# A nanobody against a cyanobacterial DUF4911 protein

The surface covered by this nanobody consisted mostly of β-strands, with adjoining loops and a little helix, and mixed nonpolar side chains with polar and charged ones. It belonged to a DUF4911 domain-containing protein from Cyanophyceae.

Target sequence: MAFWIKLTFDRALYIIDLDRIAAFYQTSTGRVAFSLSDESITIVVNQQKDPDTYRMILNYIEQTTGHRLEE

Starting nanobody: EVQLVESGGGLVQPGGSLRLSCAASGRIFSNYAMAWFRQAPGQEREFVAGIELDDGDTLYADSVRGRFTNSRDNSKNTLYLQMNSLRAEDTAVYYCAALRRSEYYTIFSRRTMDYWGQGTLVTVSS

Predicted structure:
Amino acid sequence: MAFWIKLTFDRALYIIDLDRIAAFYQTSTGRVAFSLSDESITIVVNQQKDPDTYRMILNYIEQTTGHRLEE
Amino acid sequence: EVQLVESGGGLVQPGGSLRLSCAASGRIFSNYAMAWFRQAPGQEREFVAGIELDDGDTLYADSVRGRFTNSRDNSKNTLYLQMNSLRAEDTAVYYCAALRRSEYYTIFSRRTMDYWGQGTLVTVSS
Repeated sequence: MAFWIKLTFDRALYIIDLDRIAAFYQTSTGRVAFSLSDESITIVVNQQKDPDTYRMILNYIEQTTGHRLEE
Repeated sequence: EVQLVESGGGLVQPGGSLRLSCAASGRIFSNYAMAWFRQAPGQEREFVAGIELDDGDTLYADSVRGRFTNSRDNSKNTLYLQMNSLRAEDTAVYYCAALRRSEYYTIFSRRTMDYWGQGTLVTVSS
């Protein structure tokens, strides 16, 4: 039903349902980004800083769309 | 201490262009991510564009992608937002903001940004 990830930032815990994300944006420098709540929150996951979360998001995109993004 | 000063706002016709500047004091660029936000009347402040300062890559909100270009000039400690093909819905107060580099993630939101400028008004009206 839902695909959840956890992010800890500035002593806050964010629990995010990827199934509710309207779009993902990938940069050529190893970042994937997405927004919550009509662009009020934009989250950027950097491959070099958190390769595990980065890979989880890319795998999620492949599993749900069939589109495999470059790592 | 970090201070951010925006400039370049004004009145412009639909289809027109405008360039915003954000001058930063101190040595902000190597230790921070920076972003532009905007707030239209009655709306929450929303992300427009962001840049992490160590490699200069830029991320854009869907509503402005292809029309706005975020860039920086390290020699002048200045962040720019070039806005092209402006539309009435781009009317807002635009804010420059800075966020200390995260160990793990960058989250651009009103609640996470450490420093804000005063804002500069952009009005797109015929």

All structures and binding effects described here were computed, and only experiments could confirm them. Residues are numbered sequentially along each chain, without an antibody numbering scheme. Each candidate was made from the working design, the best so far, and compared with it. The starting nanobody had no reliably modelled position on the target.

## The binder's CDR2 and CDR3 loops

The first candidate, D57->W + R100->H, was predicted to be harmless but no real help. In CDR2, W57 hydrogen-bonded to target T27 and S28 and lay against target R31 and V44, while H100 in CDR3 found no lasting partner. These contacts brought no clear advantage, and the starting sequence remained the working design.

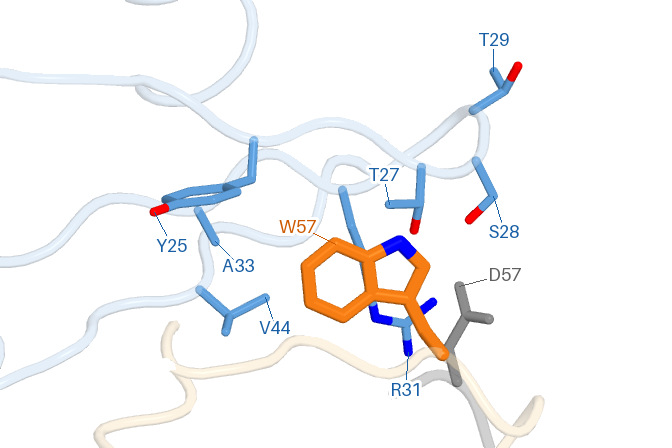
D57->W near target T27, S28, R31 and V44, with the old side chain gray, the new one orange and target residues blue. The close-ups each come from a single predicted structure, whose polar contacts are dashed; the text goes by what most predictions agree on, which may be fewer bonds.

L99->M + F108->P, both in CDR3, was expected to hurt. Proline removes a backbone NH and restricts the loop's shape, but with neither version convincingly docked, no contact could explain the decline. The pair was dropped.

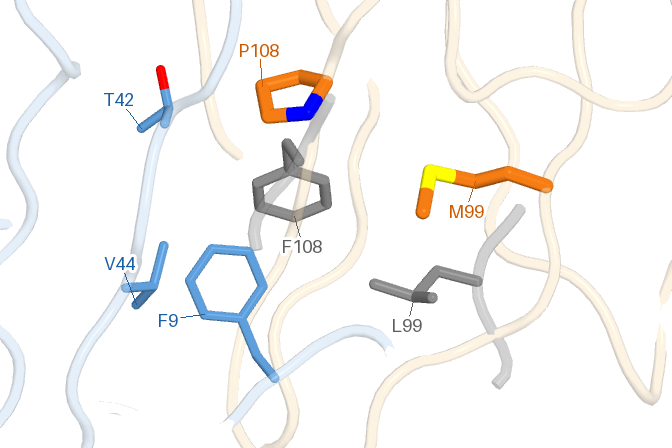
L99->M + F108->P beside target F9, T42 and V44.

With D55->L + F108->V, the modelled interaction got weaker. The swaps removed a charge from CDR2 and an aromatic ring from CDR3. Placement remained uncertain, leaving the cause unknown, and neither was kept.

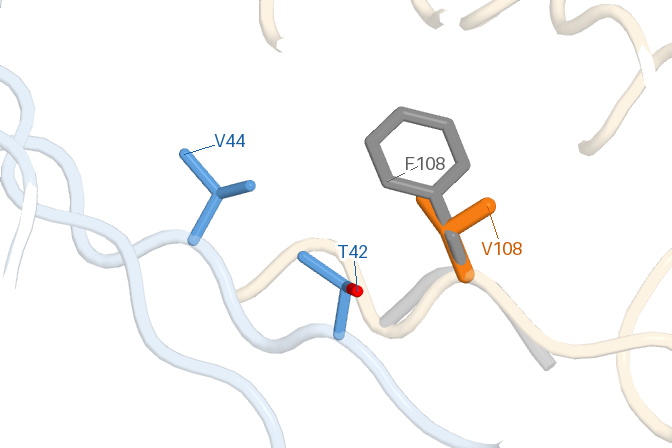
F108->V beside target T42 and V44.

S102->T left predicted affinity about the same. Threonine kept the hydroxyl and added a methyl group, but this CDR3 residue made no persistent contact with the target. Serine stayed.

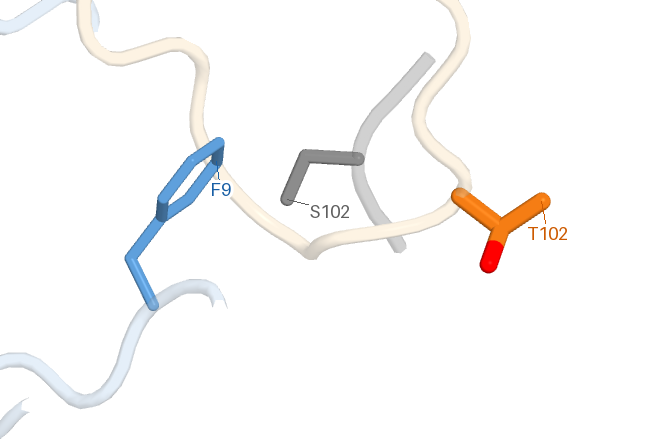
S102->T near target F9.

Y105->N, also in CDR3, increased predicted affinity greatly. Where tyrosine had offered no dependable binding arrangement, N105 nestled against target L7, V45 and D50, hydrogen-bonding to D50 and to the backbone of target N46. A short amide can donate and accept hydrogen bonds in a space too tight for a ring, which probably suited this spot. This candidate became the working design.

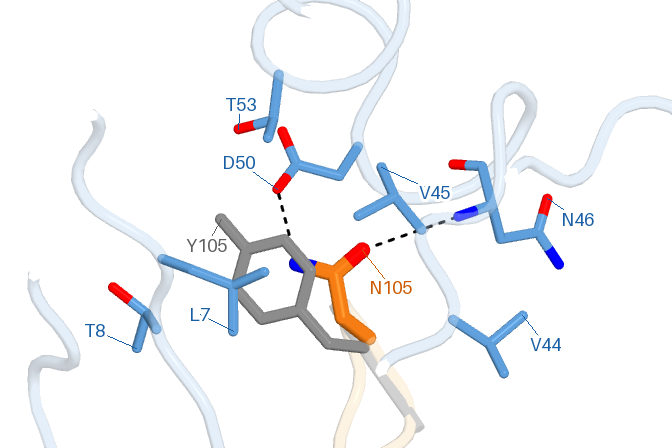
Y105->N among target L7, V45, N46 and D50.

## Residues around the edges of the interface

D114->Q was predicted to be harmful. Neither side chain at this CDR3 position touched the target consistently, although binder Y104 lost its contact with target T8. The acid may have helped shape the loop, but the contacts offered no direct explanation. D114 was retained.

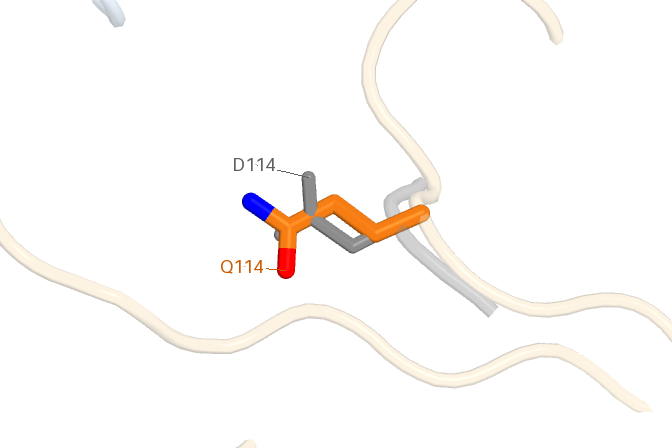
D114->Q, with no target residue close enough to be drawn.

Predicted affinity hardly moved with D55->N. The aspartate had formed a salt bridge with target R31, whereas the neutral amide touched and hydrogen-bonded to target T29. Binder D57 also lost its bridge to R31, and binder Y104 left target D50. The new polar contact may have offset these losses, and the working design stood.

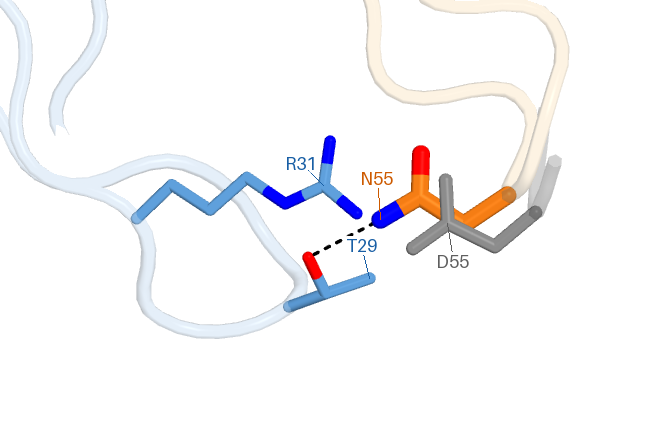
D55->N beside target T29 and R31.

The modelled interaction weakened with L99->A. Leucine had rested on target F9, which alanine no longer reached. Binder Y104 also came away from target T8 and D50, and binder I107 from target L7, suggesting that leucine's bulk supported the wider CDR3 loop. The swap was discarded.

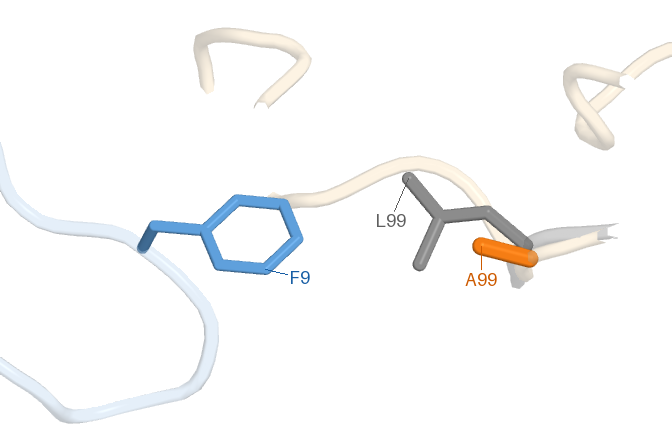
L99->A near target F9.

## CDR3 and the target surface around F9

N105->R + F108->L was expected to hurt severely. N105 had been hydrogen-bonded to target N46 and D50, while F108 had paired backbones with target T42 and leaned on target V44. After the swaps, the nanobody could no longer be placed with confidence. Arginine, like the original tyrosine, may have been too large for the site despite the nearby acid, though the leucine could also have been responsible. Both were rejected.

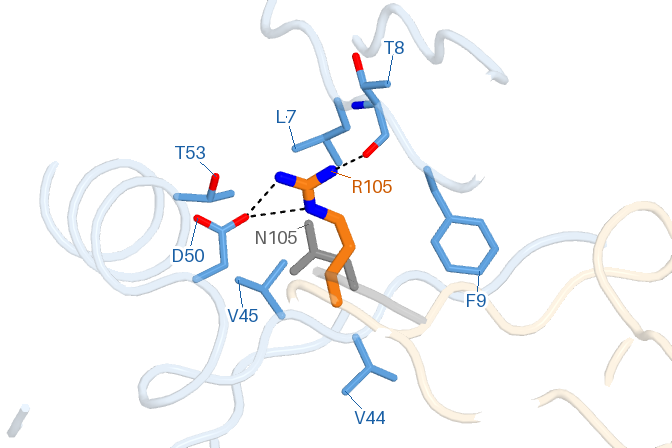
N105->R among target L7, F9, V45 and D50.

For Y104->G + T112->E, predicted affinity increased. Y104 had lain against target T8 and D50, whereas glycine only grazed target N46 and K49. T112 had touched target F9, but the longer glutamate reached along target R11, hydrogen-bonding to its backbone and to target Y14.

Other contacts shifted too. Binder N105 gained packing on target F9, binder I107 reached target I41, and binder D114 formed a salt bridge with target R11. Binder L99 and S102 left F9, and framework E46 left target E39. A more flexible loop and a new polar anchor may together have reseated CDR3, but their contributions could not be separated. Both swaps entered the working design.

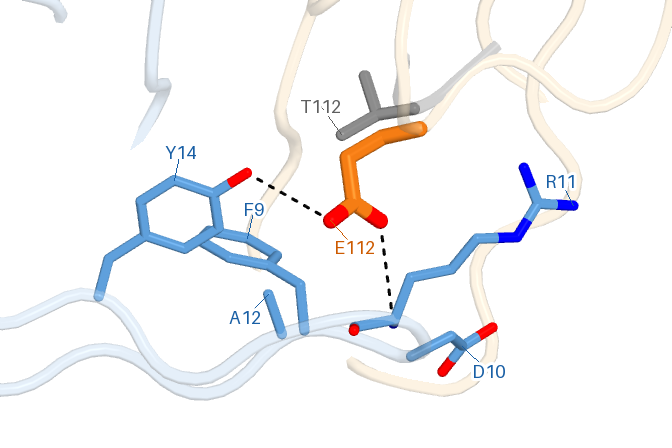
T112->E beside target F9, R11, A12 and Y14.

## The target's T27 patch and I41–V44 strand

D57->L + R111->H was predicted to be helpful. D57 had hydrogen-bonded to target T27, S28 and T29 and formed a salt bridge with target R31. Leucine exchanged these bonds for packing against target T27, R31 and V44, plausibly because threonine's methyl group, arginine's hydrocarbon stem and valine together offer a nonpolar surface. H111 kept the backbone hydrogen bond to target R11 that arginine had made.

In the binder's framework, F47 gained a backbone hydrogen bond to target S40, and D62 moved away from the like charge of target E39. In CDR2, E52 shifted its packing from target R31 to V44, and L59 from target V44 to A33. The predicted gain belonged to the pair, and both swaps were carried forward.

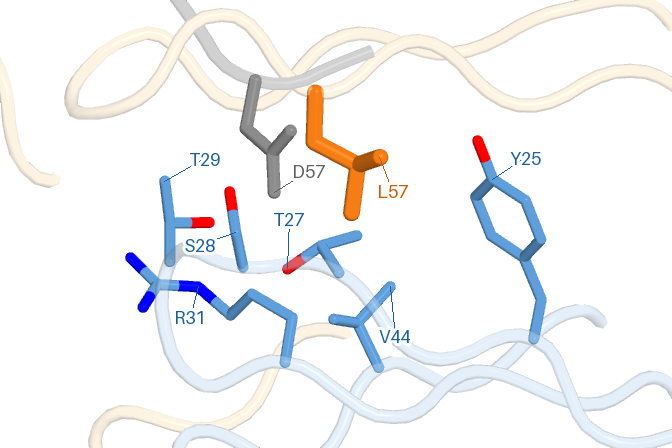
D57->L beside target T27, S28, T29, R31 and V44.

I107->F + F108->N made the modelled interaction far weaker. I107 had sat in a hydrophobic cluster formed by target F9, Y14, I41 and I43, with F108 lying on target T42 and bonded to its backbone. The candidate had no reliable docking arrangement. A ring may have crowded the cluster, or asparagine may have covered the strand poorly. Neither was adopted.

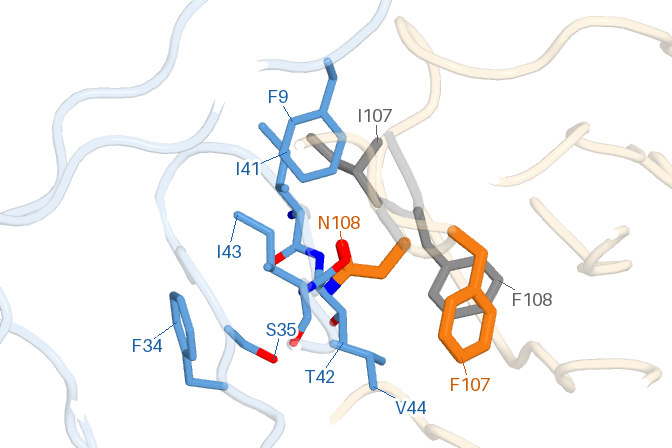
I107->F + F108->N, laid onto the earlier design's pose, near target F9, I41, T42 and I43.

L57->V was expected to hurt. Leucine had spanned target T27, R31 and V44, but the shorter valine merely brushed target T27 and T29. Binder F47, L59 and R110 lost their respective contacts with target S40, A33 and E39, and binder R101 approached the like charge of target K49. Nonpolar character apparently needed sufficient reach here, so leucine stayed.

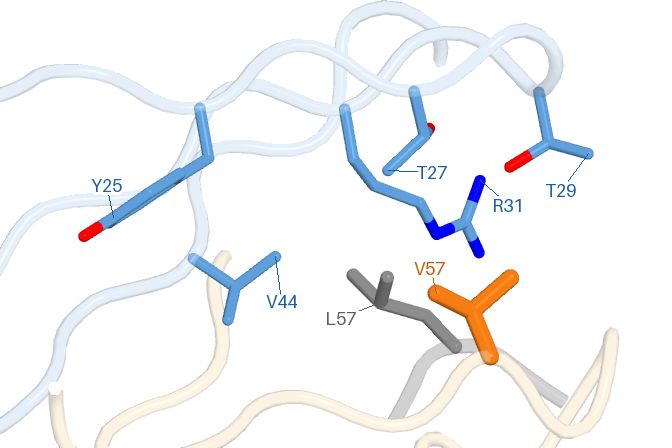
L57->V beside target T27, T29, R31 and V44.

Predicted affinity fell sharply with F108->V + E112->L. F108 had lain along target T42, and E112 had hydrogen-bonded to target Y14 and the backbone of target R11 and A12. With both replaced, the binder's position became uncertain. A leucine side chain cannot make those hydrogen bonds, but the missing ring may have mattered as well. The candidate was set aside.

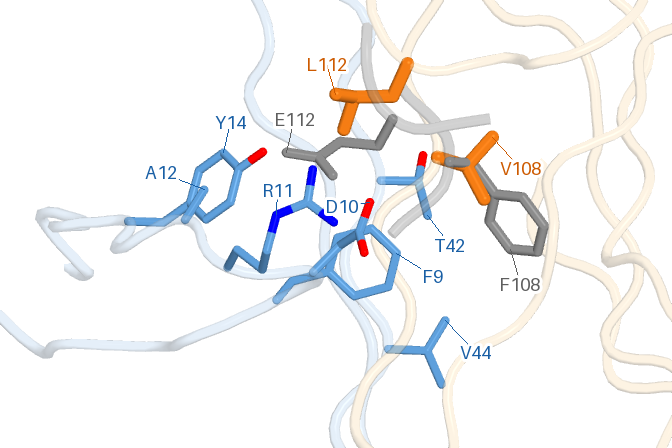
F108->V + E112->L near target R11, A12, Y14 and T42.

The pair T106->S + F108->Y was predicted to be harmful. Like their predecessors, S106 and Y108 packed on target V44 and T42, respectively, and kept the backbone hydrogen bonds to them. The losses lay elsewhere: binder F47, L57 and L59 parted from target S40, V44 and A33. Removing a methyl or adding a hydroxyl may have nudged the binder, though the local contacts did not show how. The working design was unchanged.

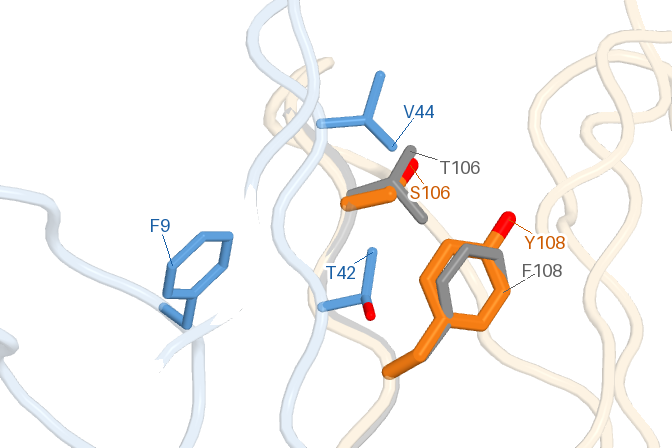
T106->S + F108->Y beside target F9, T42 and V44.

With I107->L, the modelled interaction became much weaker. Leucine still touched target F9, Y14 and I43 but missed target I41. Binder S109 also lost I41, binder F47 and L57 lost target S40 and V44, and binder R101 drew near target K49. Because these isomers differ only in branching, the cluster appeared to select for shape as well as hydrophobicity. Isoleucine was kept.

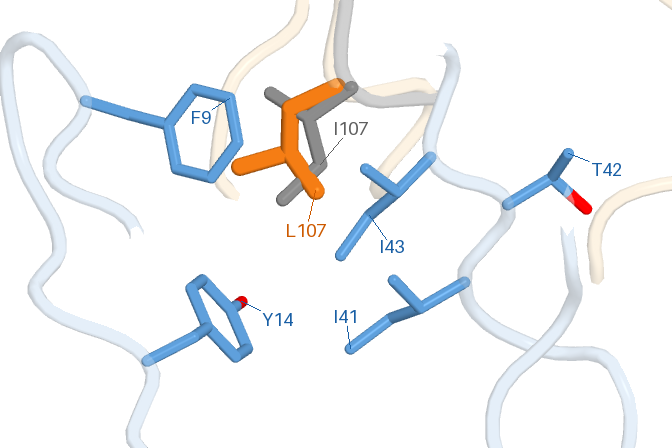
I107->L among target F9, Y14, I41 and I43.

## What this surface wants from a binder

The best design carried D57->L + Y104->G + Y105->N + R111->H + T112->E. It was confidently placed on the target, with predicted affinity far above that of the start.

Final nanobody: EVQLVESGGGLVQPGGSLRLSCAASGRIFSNYAMAWFRQAPGQEREFVAGIELDDGLTLYADSVRGRFTNSRDNSKNTLYLQMNSLRAEDTAVYYCAALRRSEGNTIFSRHEMDYWGQGTLVTVSS

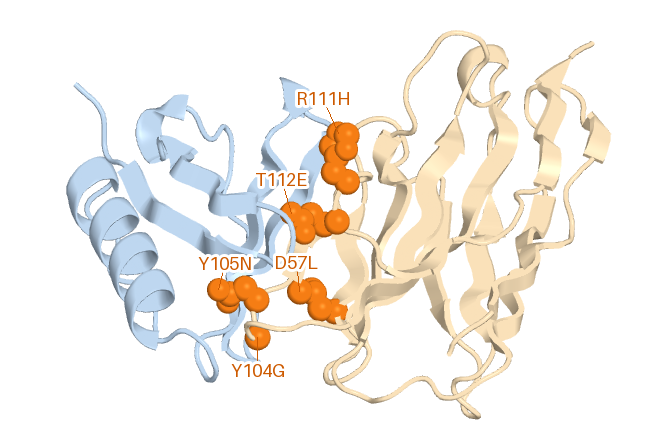
The whole final complex, with the target pale blue, the binder pale orange and side chains that differ from the start as orange spheres.

The predictions favored a CDR3 whose T106 and F108 paired backbones with target V44 and T42. Single swaps most strongly supported two side chains on this stretch: a compact amide at binder 105, bonded to target N46 and D50, and isoleucine at 107, fitted among target F9, Y14, I41 and I43.

Around that core, the models favored leucine's reach at binder 57, with the acids E52, D54 and D55 forming salt bridges to target R31. Glutamate at 112 engaged target R11, A12 and Y14, although it, G104 and H111 were supported only in combinations. L99 and D114 were preferred to the alternatives tried.

The predictions argued against bulky residues at binder 105, altered branching at 107, and shortening L57 or L99. Replacing F108 also looked risky: every candidate that did so had lower predicted affinity, though each carried a second swap.